# Editing a minibinder against ribosomal protein uS8c

The starting design was a 90-residue minibinder that laid its second and third helices across the small ribosomal subunit protein uS8c.

Target sequence: MGKDTIADLLTSIRNADMNKKGTVRVVSTNITENIVKILLREGFIESVRKHQESNRYFLVLTLRHQRRKTRKGIYRTRTFLKRISRPGLRIYANYQGIPKVLGGMGIAILSTSRGIMTDREARLNRIGGEVLCYIW

Starting binder sequence: NDYKKEIDEAKKLLEEYKEFAKTANPAQALRGFWITLNKILRIYFRIADSIHENGNDEKLYEKVSNAIFEILDELVDALREGLREWRKRQ

Predicted starting complex, target first:
């Protein structure tokens, strides 16, 4: 089985969220950097720093735990993150094939010929691609 | 309240998707997955909001969250299985 650094990233974030941990450390690749930039921009993480150990680069993410307001207060919600397309079973969609998720609260991340982008960006650019993952 | 009705509602949605996915093409399977995902997540929000508005029982919240998120994990597996079955029929 080949290495799936995207799945590793998402699993690390999910485990940290479940265990209420504040940081996550993952291997830096072009793909993980671009996904993490989207997570930062969309507000799923607080910050990211790149850091070298030996001959490898790592990303250290500071998680931002999601909060939801009700009539009686604010509470922390769990974040759902899942790898959709995987090595051995790639999953593609055109820009119309991914509906708006939870009225826009969640995102799907796609790999397109024009780069890694959200489902919203893919619709604006009228471009399809490989559906990498879903995050809420 | 232990939210068994709501969890059973989510399980029913999962089972309906599994049956649908057995004969779906990739576009249908993906579309149905997103629709089902949204429905199950709305159930999660309904339960989570209710727990926190009615005493904020943290242990109950964790138990229900784990149950719902296990169903969501199975939903993703069902999508993949449906696509694998479609490939075999080609």
């Amino acid at each position: 089985m080949g290495k799936d650094t995207i799945a590793d990233l998402l699993t690390s974030i999910r485990n940290a969220d479940m265990n209420k941990k504040g940081t996550v450390r993952v291997v830096s690749t072009n793909i993980t950097e671009n996904i993490v930039k989207i997570l930062l921009r969309e507000g799923f993480i607080e910050s990211v720093r790149k850091h070298q150990e030996s001959n490898r680069y790592f990303l250290v993410l500071t998680l931002r735990h999601q909060r939801r307001k009700t009539r009686k207060g604010i509470y922390r919600t769990r974040t759902f993150l899942k790898r959709i397309s995987r090595p051995g079973l790639r999953i593609y969609a055109n820009y119309q094939g991914i509906p708006k998720v939870l009225g826009g609260m969640g995102i799907a991340i796609l790999s397109t010929s024009r780069g890694i982008m959200t489902d919203r960006e893919a619709r604006l650019n009228r471009i399809g691609g490989e559906v990498l993952c879903y995050i809420w | 309240n232990d939210y068994k009705k709501e969890i059973d509602e989510a399980k029913k949605l999962l089972e309906e998707y599994k049956e649908f996915a057995k004969t779906a093409n990739p576009a249908q399977a993906l579309r149905g997955f997103w629709i089902t995902l949204n429905k199950i997540l709305r159930i999660y929000f309904r339960i989570a909001d209710s727990i926190h508005e009615n005493g904020n029982d943290e242990k109950l919240y964790e138990k229900v969250s784990n149950a719902i998120f296990e169903i969501l994990d199975e939903l993703v597996d069902a999508l993949r299985e449906g696509l694998r079955e479609w490939r075999k029929r080609q």

On binder helix 2, Trp34, Leu37 and Leu41 covered a hydrophobic surface that included target Ile98, Leu102 and Tyr134, while Asp49 and Glu53 paired with target Arg68 and Arg71. Helix 3 ran past target Arg78, Phe80 and Lys82 toward Leu89 and Ile91.

All structures and changes in binding described here were computed, not measured. Each round was compared with the baseline, the best design up to that point.

## Round 1: F69E

F69E scored above the starting design. The binder's phenylalanine had rested against target Arg78, Thr79 and Phe80. Glutamate still touched Phe80 and added salt bridges to target Arg14, Arg78 and Lys82, suggesting that this basic cluster was better served by a negative charge than by a ring. The variant became the baseline.

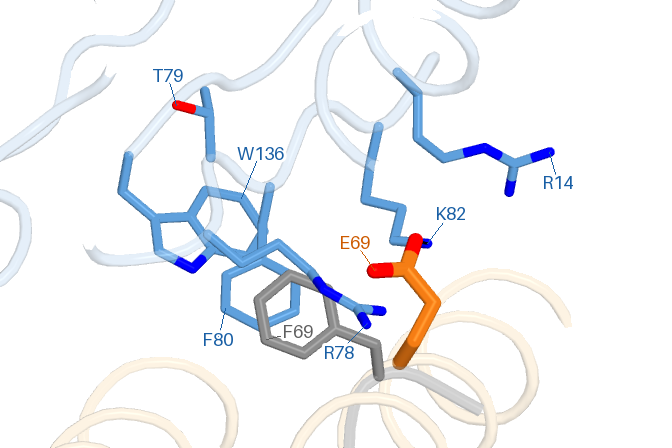
F69E, with the old side chain gray, the new one orange, and target residues including Arg14, Arg78, Phe80 and Lys82 blue. Here and below, any dashes link polar atoms that lie close in one sampled model; the text counts only contacts that most of the models share.

## Round 2: Y44R and L72V

Computed binding fell sharply with Y44R and L72V, and neither was kept. Binder Tyr44 and Leu72 had both leaned on target Phe80, with Leu72 also reaching target Trp136. The arginine found no lasting partner, and the valine met target Thr70 instead, indicating a shifted pose. Uncovering the aromatic patch was a plausible cause.

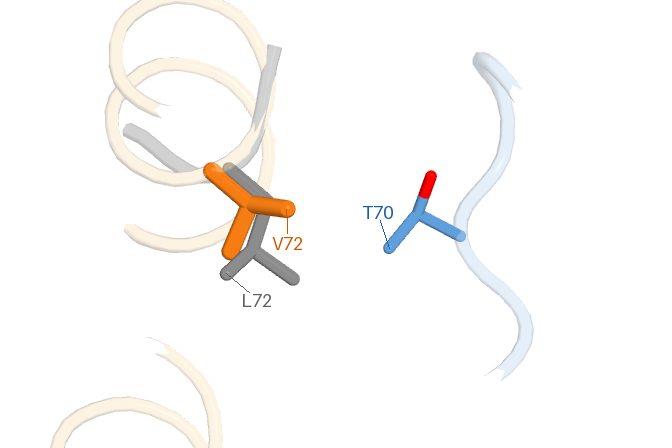
L72V near target Thr70, with the old binder overlaid on the new pose.

## Round 3: D49E and R80M

The calculation disfavored D49E with R80M, so the baseline stood. Although still acidic, binder Glu49 lost the salt bridge to target Arg68. Binder Met80 made nonpolar contacts but could not replace arginine's hydrogen bonds to the backbone of target Arg83 and Ile84. Either loss could have mattered.

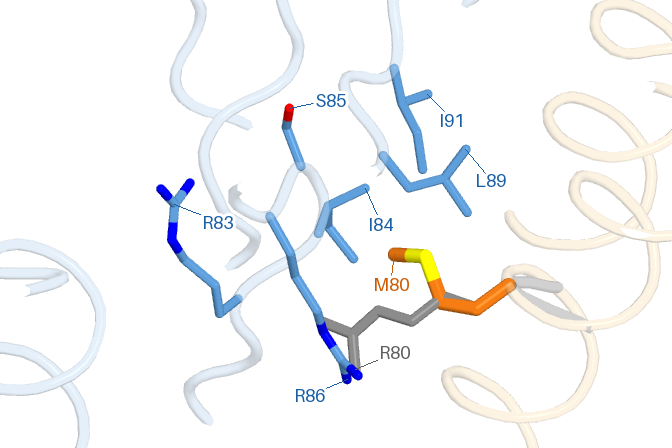
R80M beside target Arg83, Ile84, Arg86, Leu89 and Ile91.

## Round 4: R42W and S65D

R42W with S65D scored below the baseline and was dropped. Binder Trp42 gained packing against target Leu102 and Met105. Binder Asp65 touched target Arg78 as serine had, without forming a salt bridge, and binder Glu62 lost its own bridge to that arginine. Another acid may have disturbed an already satisfied charge network.

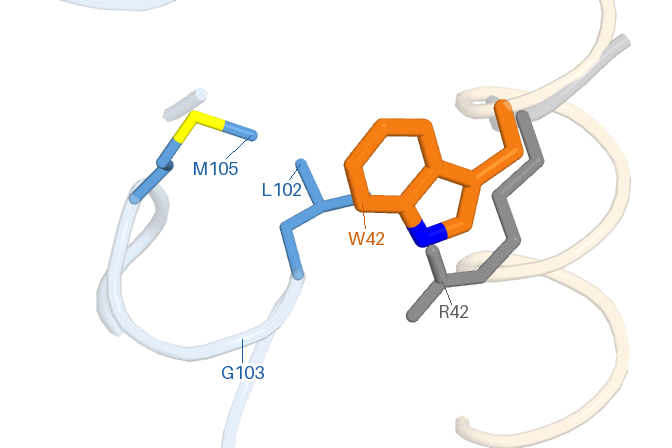
R42W beside target Leu102, Gly103 and Met105.

## Round 5: Y44V and R80D

Y44V with R80D was predicted to be severely damaging and was discarded. The binder could not be placed reliably, so its new contacts were unknown. The edits removed the binder ring that had met target Phe80 and the arginine that had bonded to the backbone of target Arg83 and Ile84, possibly loosening both helices at once.

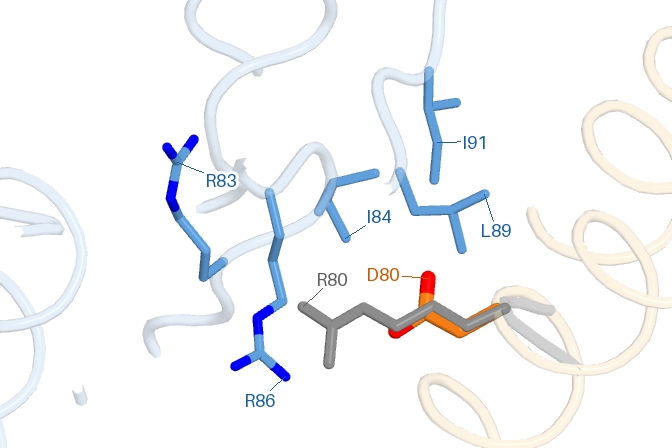
R80D overlaid on the earlier design's pose, near target Arg83, Ile84 and Arg86.

## Round 6: L37S and V76L

Computed binding went up with L37S and V76L, and both entered the baseline. Binder Ser37 kept leucine's contact with target Trp136 but not with Tyr134. Binder Leu76 only grazed target Lys82, Arg83 and Ile84, whereas valine had sat against Lys82. These contacts did not explain the gain.

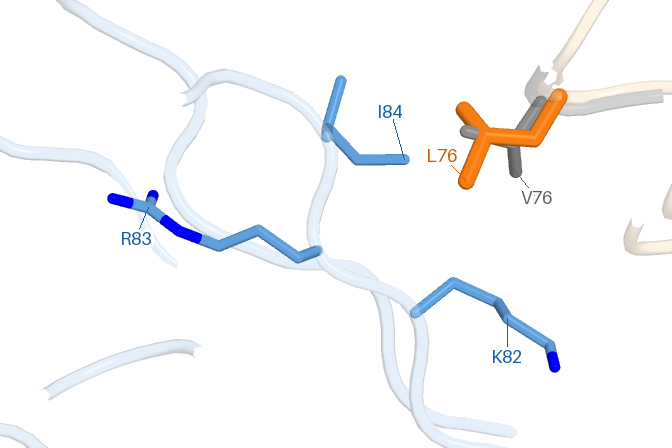
V76L beside target Lys82, Arg83 and Ile84.

## Round 7: N38S and R84N

N38S with R84N scored about level with the baseline, which was retained. Binder Ser38 kept a hydrogen bond to target Tyr134 but lost those to the backbone of target Lys100 and Leu102. Binder Asn84 eased away from target Leu89 and removed a positive charge near target Arg86. Reduced repulsion may have offset the lost contacts.

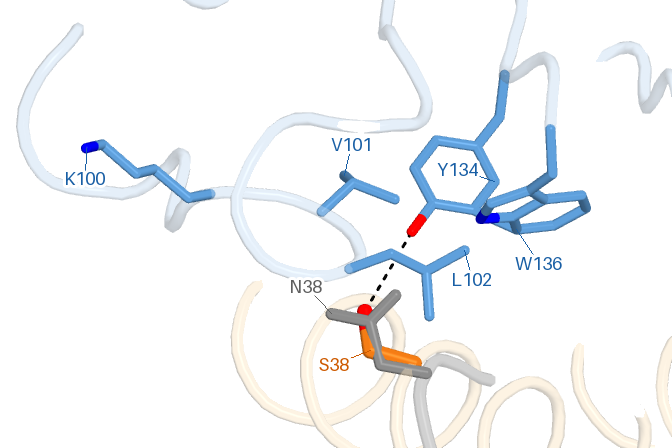
N38S beside target Lys100, Leu102 and Tyr134.

## Round 8: D73L and R80M

The calculation strongly disfavored D73L with R80M, and the pair was set aside. Binder Leu73 gave up the salt bridge to target Lys82, and binder Met80 lost the hydrogen bond to the backbone of target Arg83. This second setback involving R80M suggested that the arginine was useful despite nearby positive charge, although the edit was not isolated.

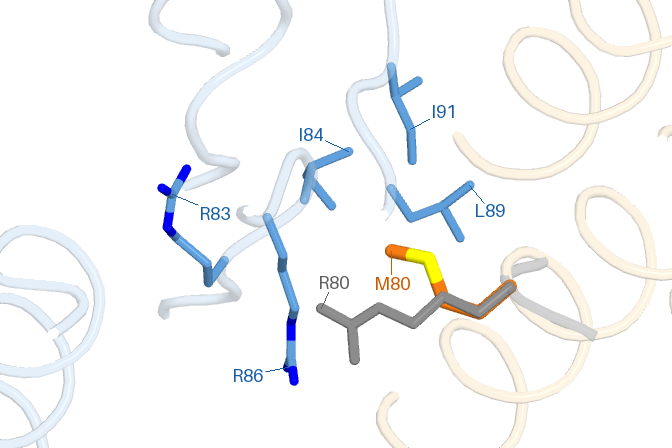
R80M among target Arg83, Ile84, Leu89 and Ile91.

## Round 9: N66D and L72F

N66D and L72F left computed binding essentially unchanged and were not adopted. Binder Asp66 turned a hydrogen bond with target Arg78 into a salt bridge, while binder Phe72 reached target Trp136 as well as Phe80. The original residues perhaps served these sites well enough already.

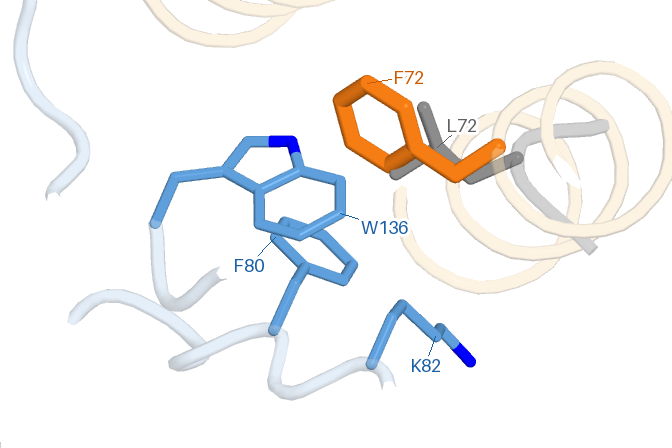
L72F beside target Phe80, Lys82 and Trp136.

## Round 10: F33M and R42L

F33M with R42L was predicted to be tolerated, without displacing the baseline. Binder Phe33 had contacted target Ile84 and Tyr134, whereas methionine only brushed Ile84. Binder Leu42 settled against target Leu102, which arginine had hardly reached, so packing gained may have balanced packing lost.

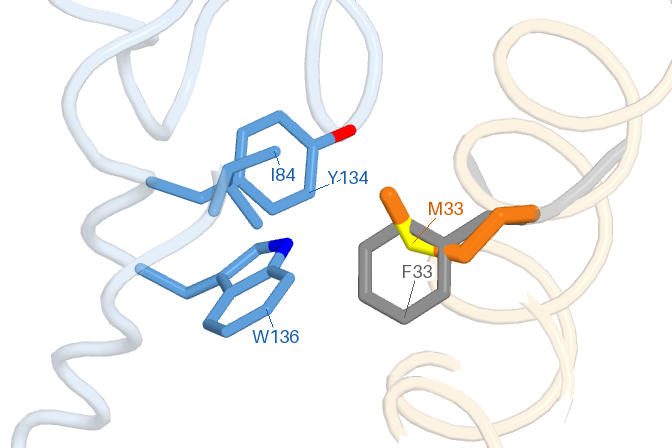
F33M near target Ile84, Tyr134 and Trp136.

## Round 11: S37L and S65D

Computed binding went down with S37L and S65D, so both serines stayed. Binder Leu37 contacted target Tyr134 in place of Trp136, and binder Asp65 again met target Arg78 without a salt bridge. Hydrogen bonds to the backbone of target Arg71 and Arg76 also disappeared. The result was consistent with rounds 4 and 6 but did not single out either edit.

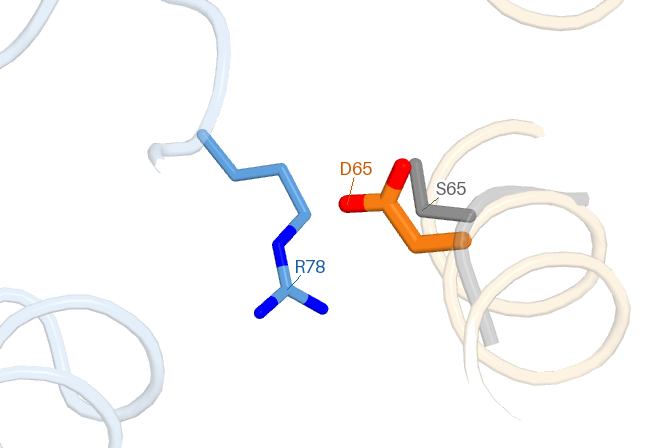
S65D beside target Arg78.

## Round 12: L41Y and E53R

The calculation was indifferent to L41Y with E53R, and the baseline held. Binder Tyr41 stayed on target Phe80 and Trp136 while trading Leu102 for Met105. Binder Arg53 lost glutamate's hold on target Thr70, Arg71 and Lys72, which suggested that those contacts were dispensable or compensated elsewhere.

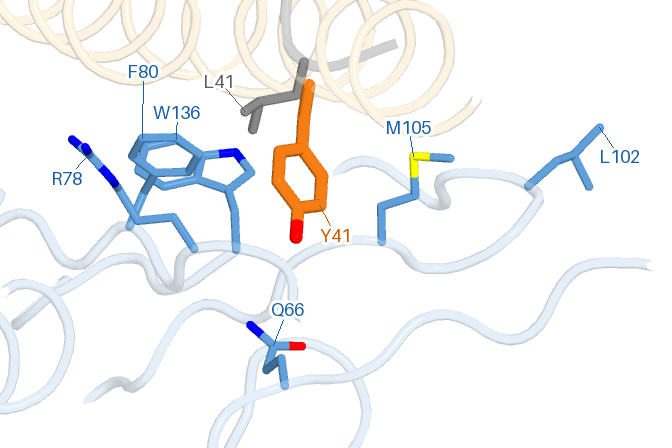
L41Y among target Phe80, Leu102, Met105 and Trp136.

## Round 13: L41F and D73R

L41F with D73R scored much like the baseline and was not kept. Binder Phe41 preserved leucine's contacts with target Phe80, Leu102 and Trp136, while binder Arg73 lost the salt bridge to target Lys82. Since even a charge reversal was tolerated here, losing that bridge alone seemed unlikely to explain round 8.

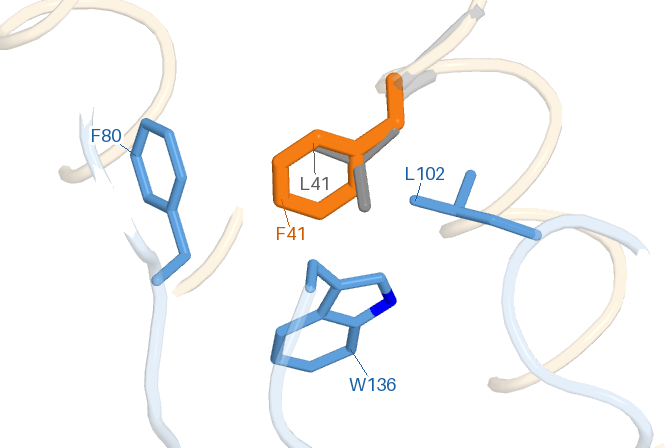
L41F beside target Phe80, Leu102 and Trp136.

## Round 14: E15K and H52A

Computed binding hardly moved with E15K and H52A, and neither was carried forward. Binder position 15, on helix 1, had no persistent target contact with either charge. Binder Ala52 still touched target Tyr75, so the histidine ring appeared unnecessary.

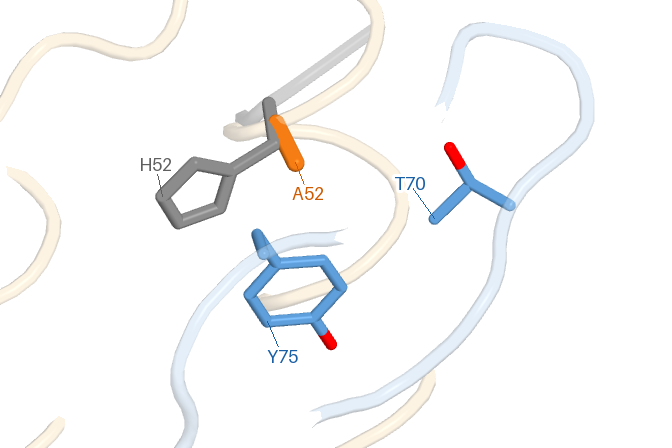
H52A near target Thr70 and Tyr75.

## Round 15: E69F

E69F scored far below the baseline, so glutamate stayed. Restoring the binder's phenylalanine erased the salt bridges to target Arg14, Arg78 and Lys82, leaving the ring against Arg78 alone. This single edit mirrored round 1 and strengthened the inference that the site rewarded negative charge.

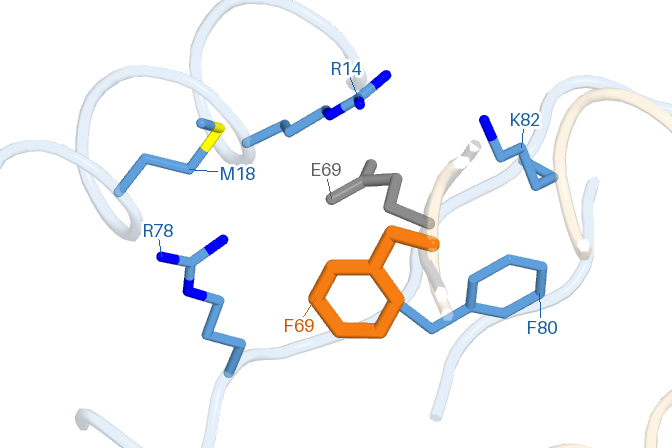
E69F among target Arg14, Arg78, Phe80 and Lys82.

## Round 16: F45Y and D49E

F45Y with D49E was predicted to be neutral, leaving the baseline in place. Binder Tyr45 kept its contacts with target Arg68 and Thr77 and added Met105. Binder Glu49 again lost the bridge to target Arg68. Unless the tyrosine compensated, this pointed toward R80M as the costlier edit in round 3.

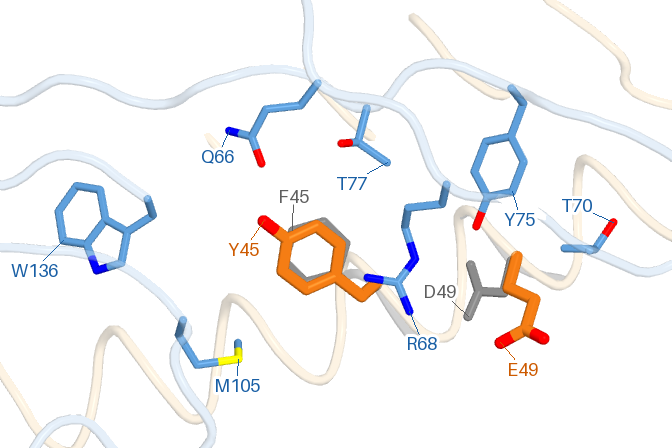
F45Y and D49E near target Arg68, Thr70, Tyr75, Thr77 and Met105.

## Round 17: N38Y and N66E

N38Y and N66E together scored on a par with the baseline and were not retained. Binder Tyr38 kept a hydrogen bond to the backbone of target Leu102 but lost those to Lys100 and Tyr134. Binder Glu66 formed a salt bridge with target Arg78 as binder Glu62 lost its own, suggesting that the acids simply exchanged roles.

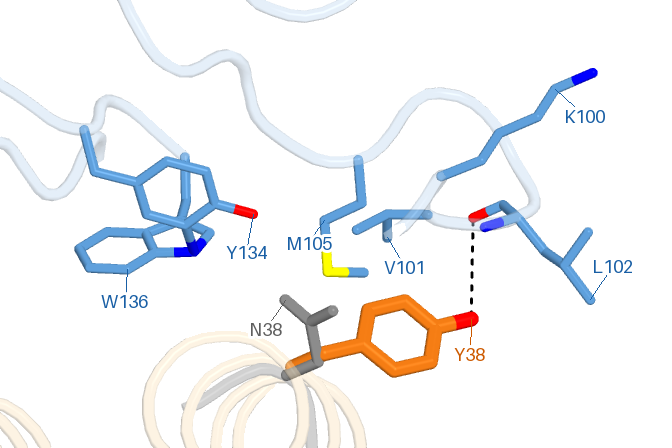
N38Y beside target Lys100, Val101, Leu102 and Tyr134.

## Round 18: W34F and L41G

The calculation favored W34F with L41G, and this variant became the baseline. Binder Phe34 kept all of tryptophan's partners and added target Ile84 and Val101, while binder Gly41 surrendered most of leucine's packing. Nearby, binder Ser37 gained a hydrogen bond to target Tyr134, and binder Arg31 reached target Pro99. Smaller residues may have let helix 2 seat more snugly, but neither edit could be credited alone.

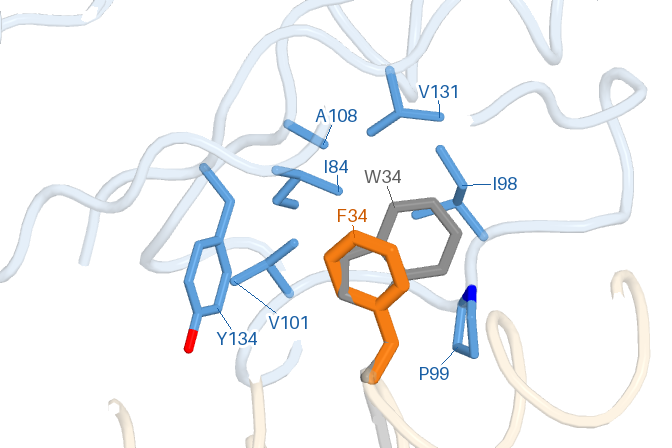
W34F among target Ile84, Ile98, Pro99, Val101 and Tyr134.

## Round 19: H52M

H52M made no appreciable difference to computed binding and was not adopted. Binder Met52 kept histidine's contact with target Tyr75 and added target Gly73, while binder Tyr61 lost its packing against Tyr75. As in round 14, the position appeared permissive.

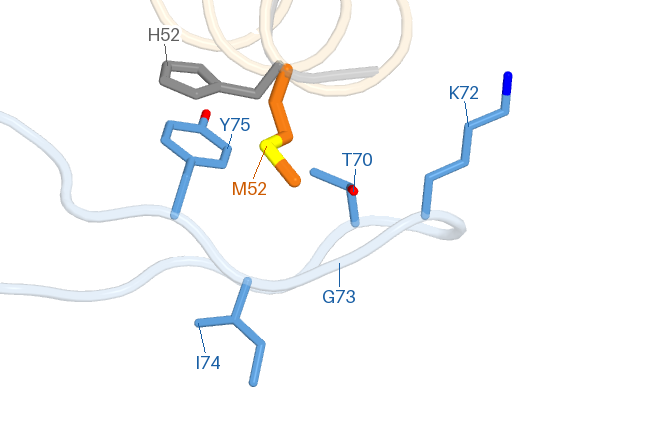
H52M beside target Gly73 and Tyr75.

## The final design

The best design came from round 18. It carried W34F, L37S, L41G, F69E and V76L, and its predicted binding was far above that of the start, with a confidently modelled interface.

Final binder sequence: NDYKKEIDEAKKLLEEYKEFAKTANPAQALRGFFITSNKIGRIYFRIADSIHENGNDEKLYEKVSNAIEEILDELLDALREGLREWRKRQ

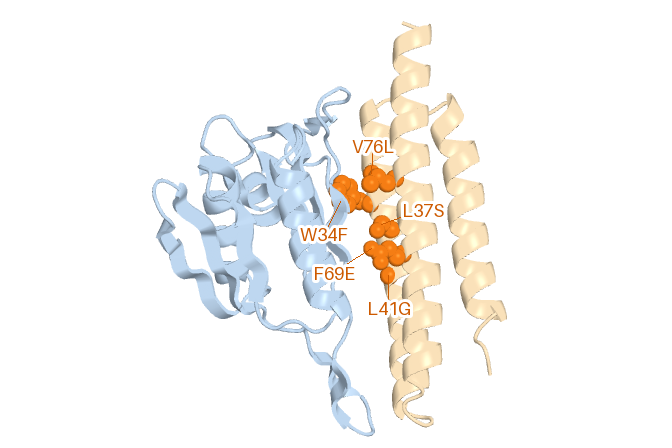
The final complex, with the target pale blue, the binder pale orange and side chains that differ from the start as orange spheres.

## What this target wants from a binder

The predictions most clearly favored glutamate at binder position 69, facing target Arg14, Arg78 and Lys82. Phenylalanine there was disfavored. More acid nearby did not help: variants with an acid at binder position 66 were neutral, and both with Asp65 scored lower.

On binder helix 2, the predictions favored Phe34 in the target's hydrophobic pocket, with small residues at 37 and 41. These preferences came from paired edits, and Ser37 shared its gain with Leu76 on helix 3.

Paired edits also argued for keeping binder Tyr44 and a large hydrophobic residue at 72 over target Phe80 and Trp136, along with binder Arg80 as a hydrogen bond donor to the target backbone. Binder position 52 accepted varied side chains, and the salt bridges from 49, 53 and 73 could each be lost in some combinations. The changes to avoid, by these predictions, were those that uncovered the aromatic patch, removed binder Arg80 or took Glu69 away from the target's basic cluster.